Fitting a minibinder to phage FluMu protein Com

How can a helical binder cover an exposed patch of β-sheet where greasy side chains lie among charged and polar ones? Burying the hydrophobic groups is favorable, but any polar group buried alongside them needs a partner to replace the water it loses. This site on phage FluMu protein Com, from Micrococcales, poses that problem.

Target sequence: MSDNFLDGNVLAGPMSDVFEHDITTMIGECAHCRNVAAFAEAMVFGAPMGFVLRCRKCSEVLAVLVDQTPRRLLAMTGLRWIDITG

Starting minibinder: SPLSERQKRLMIEDMLIIILMRIRLEMGPERSNRALYEYFRKHLDEFVREMSRALGLSPDMEREFRREAENMSFEEFRDLINHVRRLMGLPPQ

A model of the two together, with the target as the first chain:
């Protein structure tokens, strides 16, 4: 892996045990620019040290996942809501 | 295609956010911003090496990340802490 943003499809494995459904197909609203898009569309960087998700439209941070055993932290305050319907 | 300067800055910020969150987990919420900064400065070379190895950074990106991290003032570090606190739904300090 090198210097590149990935799309949100990379979250499928790391977050498979967080939500009942595949997170990459869920949609959410950016708290900064109100863009509504699927998580698969997000810009993602930092794997495997962490996952910083950024809005494809405005580049602001949507969420951060850090896995530091035994804890995993998920901060999602860059999202106004997410639709968890499978 | 090659990264824009804006994309490089975003990636560097992302790496710093990850490092800061990991430091906060290690040291806990009651440590001062100064203590967090001193810990960051003390272990900076280790953070750069670990991040570069784990993410497979190019030599150019590793060099830019190291430069940015080495030149980070306490004020800039505190701004990053407040950014992370906002991401976690916490008030600034």
């Amino acid at each position: 892996m090198s210097d590149n943003f990935l799309d949100g499809n990379v979250l499928a494995g790391p977050m498979s045990d967080v939500f009942e459904h595949d997170i990459t197909t869920m949609i959410g609203e950016c708290a900064h620019c109100r863009n509504v898009a699927a998580f698969a569309e997000a810009m993602v960087f930092g794997a495997p040290m962490g996952f910083v998700l950024r809005c494809r439209k405005c580049s602001e941070v949507l969420a951060v996942l850090v896995d530091q055993t035994p804890r995993r932290l998920l901060a999602m305050t860059g999202l106004r809501w997410i639709d968890i319907t499978g | 295609s090659p990264l824009s300067e804006r994309q490089k800055r975003l990636m560097i910020e992302d790496m710093l956010i990850i490092i800061l969150m990991r430091i906060r987990l290690e040291m806990g919420p009651e440590r001062s911003n100064r203590a967090l900064y001193e810990y960051f400065r003390k272990h900076l070379d280790e953070f750069v090496r670990e991040m570069s190895r784990a993410l497979g950074l190019s030599p150019d990106m590793e060099r830019e990340f190291r430069r940015e991290a080495e030149n980070m003032s306490f004020e800039e570090f505190r701004d990053l802490i407040n950014h992370v606190r906002r991401l976690m739904g916490l008030p600034p300090q």

The binder lays helix 1 across the target's strands, with helices 2 and 4 and short loops reaching the margins. All structures and outcomes here come from computation, and no affinity has been measured. Each step makes substitutions in the working design, the best so far, and is judged against it. Target residues are marked as such; all others are the binder's.

Step 1. Q: L10, in helix 1, rests on target F5 and R54, while loop residue G56 grazes target S2. Do L10K and G56D sacrifice predicted binding strength? A: Yes, a great deal. K10 leaves target F5 and puts a positive charge beside target R54, while D56 only brushes target M1. Repulsion is a likely cause, though losing a flexible glycine may also matter.

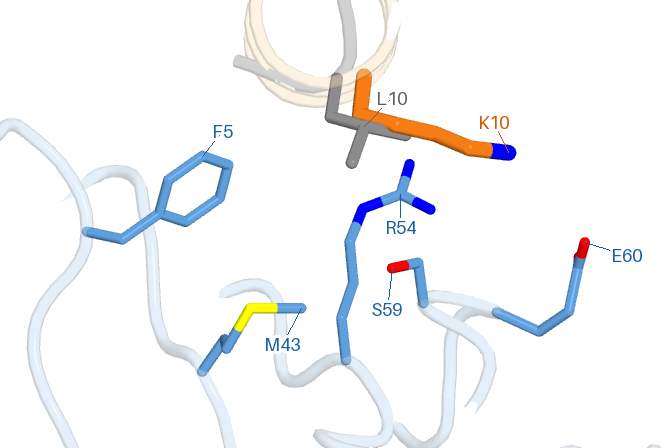
L10K near target F5, R54 and S59, with the old side chain gray, the new one orange and target residues blue. Only one of the repeated predictions is pictured each time, with dashes for its possible hydrogen bonds; the discussion ignores those that don't recur across predictions.

Step 2. Q: In helix 1, M11 nestles among target D3, N4, F5 and F45, and L25 meets target Q68, R71 and L73. Is M11Q with L25V a predicted upgrade? A: No, a downgrade. V25 keeps the same partners. Q11 hydrogen-bonds to the backbone of target D3, but S58 loses its bonds to that residue. A polar amide probably suits the two phenylalanines less well than methionine does.

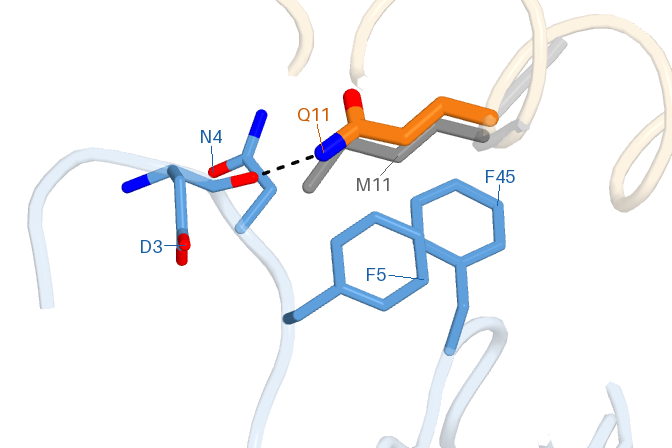
M11Q beside target D3, N4, F5 and F45.

Step 3. Q: R22, in helix 1, hydrogen-bonds to the backbone of target M49 and touches target Q68; E50, in helix 2, also leans on target M49. Up, down or flat: where do R22Y and E50P send predicted binding? A: Far down. Y22 contacts target M49, V66 and Q68, while P50 has no lasting partner. Proline lacks a backbone NH and may disrupt helix 2, though the tyrosine could share the blame.

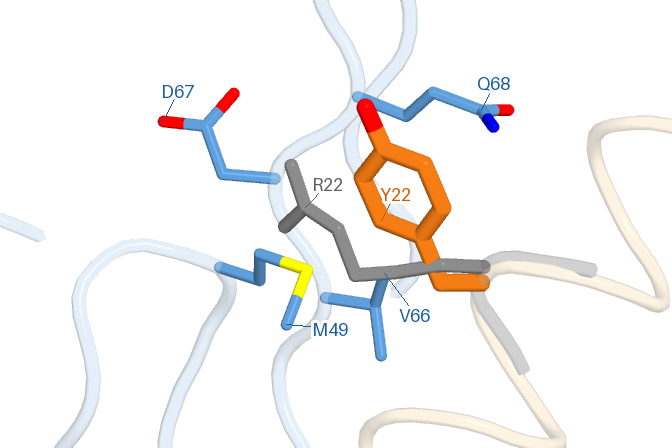
R22Y beside target M49, V66 and Q68.

Step 4. Q: L10 covers target F5 and R54, and M11 spans target D3 through F5, plus F45. Is the L10E and M11F variant predicted to bind more strongly or more weakly? A: More weakly. E10 touches target R54 and hydrogen-bonds to target S59, while F11 retains only target F45. Neither now covers target F5, which plausibly costs more than the new bond returns.

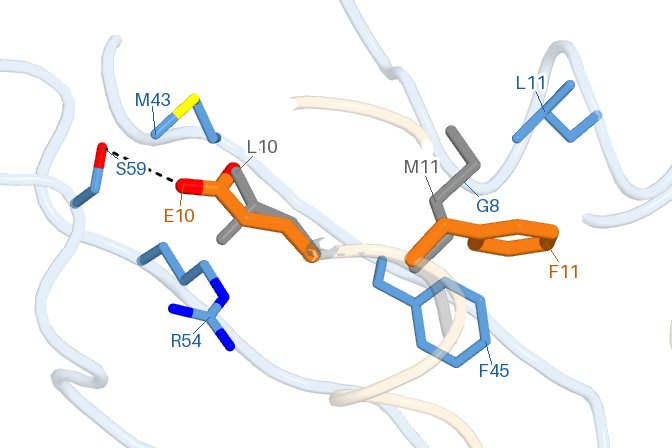
M11F and L10E near target F45, R54 and S59, with the old binder laid onto the new pose.

Step 5. Q: Q7, in helix 1, touches target F5, and L55, in helix 2, lies against target F45, G46, A47 and M49. Do Q7A and L55A sacrifice predicted strength? A: No, strength improves, and both enter the working design. A7 just skims target F5, and A55 keeps only target F45. Meanwhile I18 exchanges target G46 for F45 and F51, and R22 reaches target V66. Less bulk may let helix 1 settle better, though neither alanine is tested alone.

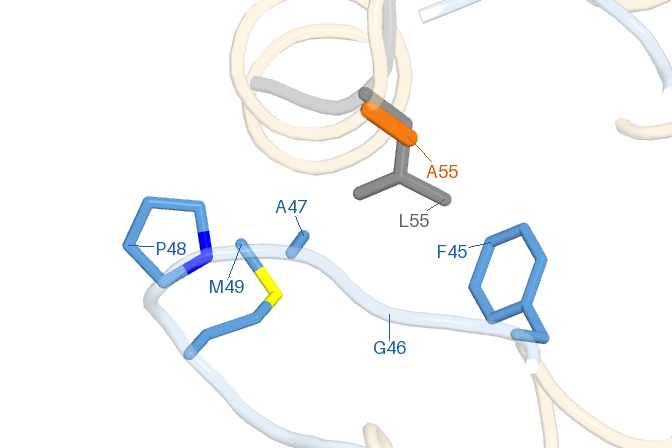
L55A beside target F45, G46, A47 and M49.

Step 6. Q: Midway along helix 1, M15 sits on target F45 and I17 on target V64. Is M15Q with I17Y a predicted upgrade? A: No, a large downgrade. The complex can no longer be modelled reliably, so there are no new contacts to interpret. Putting a polar amide and a bulky ring against these hydrophobic strand residues may spoil the fit.

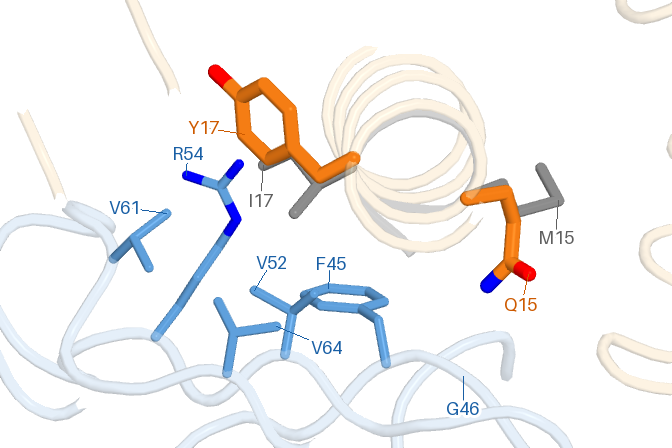
I17Y and M15Q with target F45, V52 and V64.

Step 7. Q: M15 touches target F45, and loop residue S58 hydrogen-bonds to target D3 through both backbone and side chain. Do M15Y and S58R move predicted binding up, down or nowhere? A: Sharply down. Y15 leaves target F45 to hydrogen-bond with target N4, and R58 forms a salt bridge with target D3. However, L3 and M11 lose target D3, and L10 loses target F5. The new polar links apparently cannot repay the lost packing.

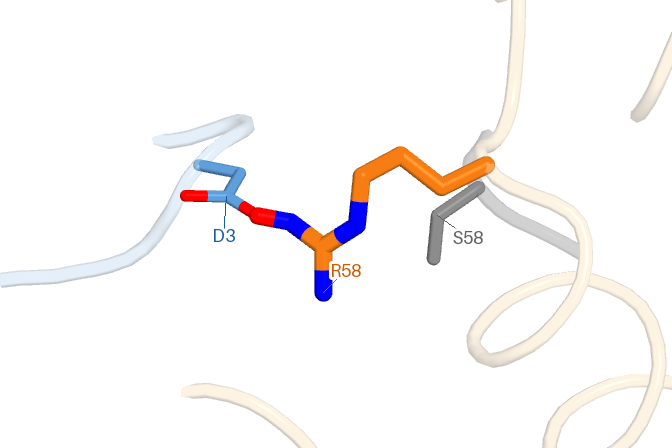
S58R beside target D3.

Step 8. Q: L10 lies on target F5 and R54, while L87, in helix 4, touches target V61 and makes a backbone hydrogen bond to target T77. Do L10W and L87Q give a stronger or weaker predicted binder? A: Much weaker. W10 spreads out to target M1, M43 and S59, but R6 loses its bond to target S59. Q87 trades its contacts for a bond to target E60. Crowding by tryptophan, loss of the helix 4 foothold, or both could be responsible.

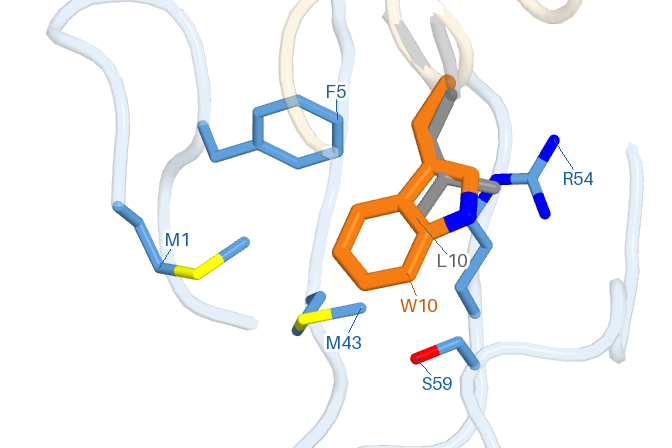
L10W among target M1, F5, M43, R54 and S59.

Step 9. Q: I23, in helix 1, has no regular target partner, and G56 lies at the rim near target S2. Do I23H and G56K sacrifice predicted strength? A: Yes, heavily. Neither new residue engages the target, yet the binder shifts and M11 loses target D3 and N4. The effect is probably indirect: histidine may disturb the binder's own packing, or the loop may need glycine, whose replacement also accompanies the loss in step 1.

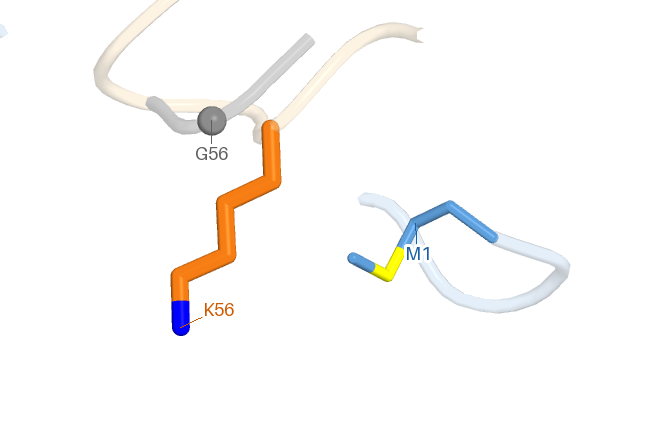
G56K and target M1, with the old binder laid onto the new pose.

Step 10. Q: L10 contacts target F5 and R54, and loop residue L57 grazes target D3. Is L10M with L57E a predicted upgrade? A: No, more of a sidegrade, and the working design stays. M10 keeps both partners and adds target M43, while E57 makes no steady contact. Unlike lysine, glutamate or tryptophan, methionine resembles leucine in size and greasiness, which likely explains the tolerance.

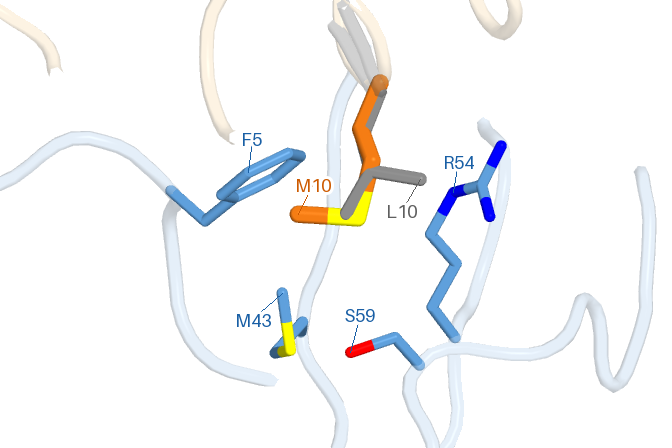
L10M beside target F5, M43 and R54.

Step 11. Q: R22 now touches target M49, V66 and Q68, with hydrogen bonds to target M49, D67 and Q68; M88, in helix 4, meets target L73. Is predicted binding up, down or flat with R22P and M88L? A: Flat, so neither is kept. P22 holds only target V66, and L88 loses contact. The contacts do not explain why so much loss, and a proline within a helix, is tolerated.

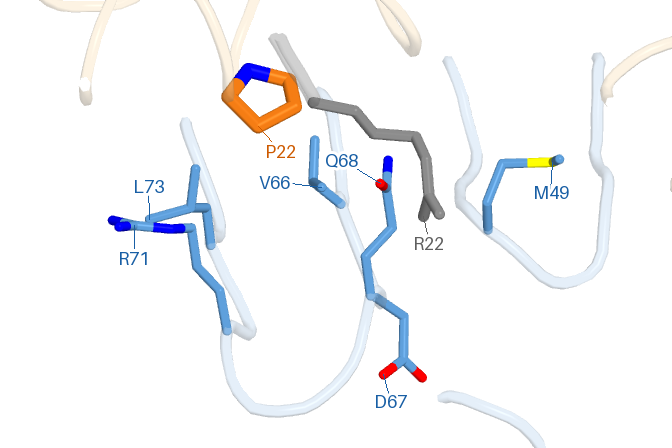
R22P near target M49, V66, D67 and Q68.

Step 12. Q: A7 skims target F5, and R22 reaches across target M49, V66, D67 and Q68. Is the A7E and R22M variant predicted to be stronger or weaker? A: Neither, about on par, and it is set aside. E7 rests against target F5, while M22 touches target M49 and Q68 without hydrogen bonds. Together with step 11, this suggests that the arginine's bonds are dispensable, perhaps because water can substitute for them.

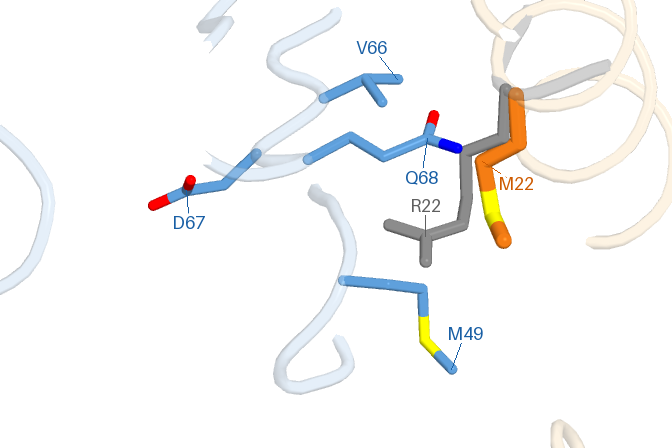
R22M beside target M49, V66 and Q68.

Step 13. Q: R6, early in helix 1, hydrogen-bonds to target S59, and M15 leans on target F45. Do R6E and M15Q sacrifice predicted strength? A: Yes. E6 finds no partner, Q15 moves to target G46, and L10 slips from target F5 to F45. Every variant replacing M15 has fared worse, hinting that target F45 prefers its nonpolar cover, although each carries a second substitution.

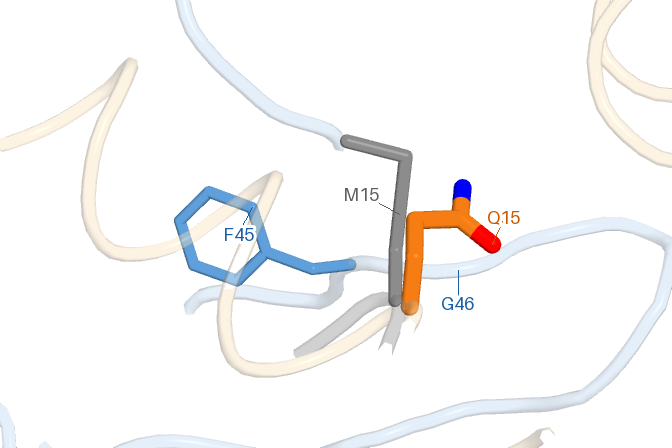
M15Q beside target F45 and G46.

Step 14. Q: E26, late in helix 1, hydrogen-bonds to target Q68, and H83, in helix 4, only brushes target V61. Is E26L with H83Y a predicted upgrade? A: Yes, and both join the working design. L26 lies against target Q68, while Y83 lightly touches target E60 and V61. Leucine may be cheaper to bury than a charged glutamate, but these modest contact changes do not reveal which substitution helps.

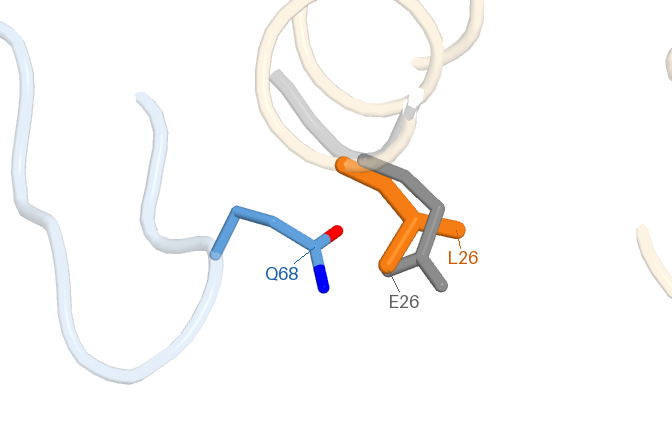
E26L beside target Q68.

Step 15. Q: D14, in helix 1, forms a salt bridge with target R54 while touching target F45 and V52; A55 also meets target F45. Do D14N and A55L take predicted binding up, down or nowhere? A: Far down. N14 keeps its shape but offers target R54 only a neutral hydrogen bond. L55 adds target A47, while I18 loses target F51. The missing charge is a likely cause, and restoring leucine may also undo the gain of step 5.

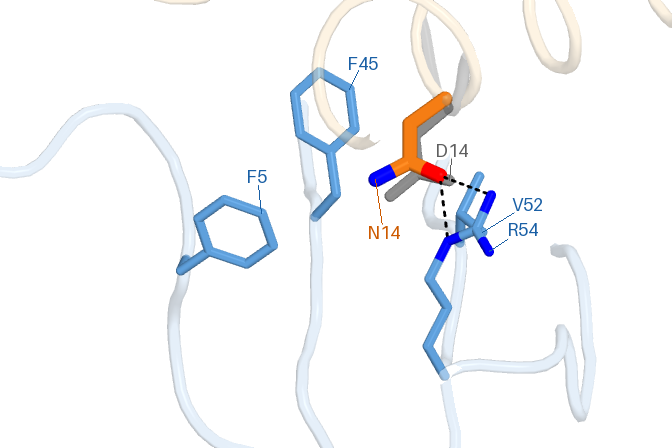
D14N beside target F45, V52 and R54.

Step 16. Q: A54, in helix 2, touches target P48 and M49, while D79, in helix 4, has no consistent target contact. Do A54S and D79R make a stronger or weaker predicted binder? A: Neither, about on par, so they are not kept. S54 only grazes the target loop, R79 remains unengaged, and R22 regains a bond to the backbone of target M49. Both positions seem peripheral enough to accept these changes.

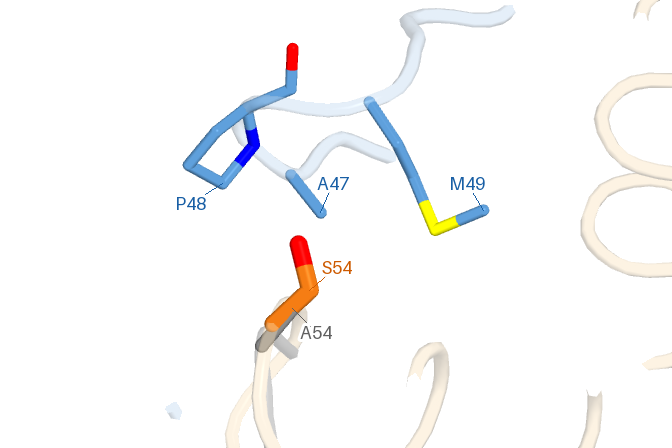
A54S near target A47, P48 and M49.

The best design overall comes from step 14 and carries Q7A, E26L, L55A and H83Y. Its interface is modelled with confidence, and it is predicted to bind better than the starting design.

Final sequence: SPLSERAKRLMIEDMLIIILMRIRLLMGPERSNRALYEYFRKHLDEFVREMSRAAGLSPDMEREFRREAENMSFEEFRDLINYVRRLMGLPPQ

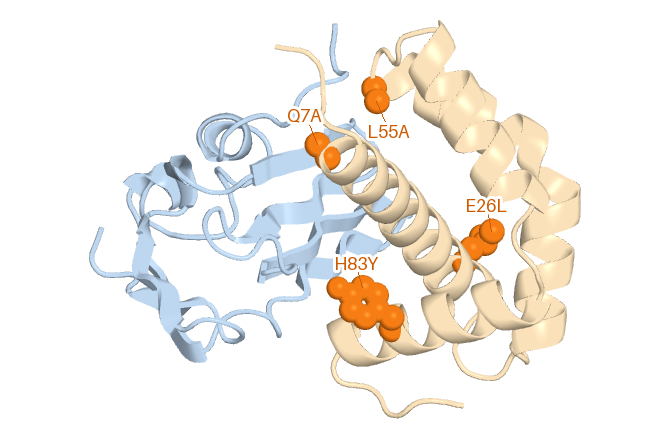
The final complex, with the target pale blue, the binder pale orange and side chains that differ from the start as orange spheres.

What does this target want? Because substitutions come in pairs, preferences at single positions remain inferences. The predictions favor a hydrophobic face on helix 1: leucine or methionine at 10 against target F5, methionines at 11 and 15 against target F45, and I17, I18 and M21 over target V52, V64, V66 and L73. They favor negative charge beside target R54, supplied by D14 and the untested E13. At the margins, the best design keeps S58 on target D3, R6 on target S59 and L87 on target V61, and adds alanines at 7 and 55, leucine at 26 and tyrosine at 83. Position 22 can do without arginine.

The predictions disfavor charge or great bulk at 10, polar or aromatic replacements at 11 and 15, and neutralizing D14. They also counsel caution with tyrosine at 17, proline at 50 and replacing G56. Above all, they rarely reward a new hydrogen bond or salt bridge that comes at the expense of hydrophobic packing around target F5 and F45.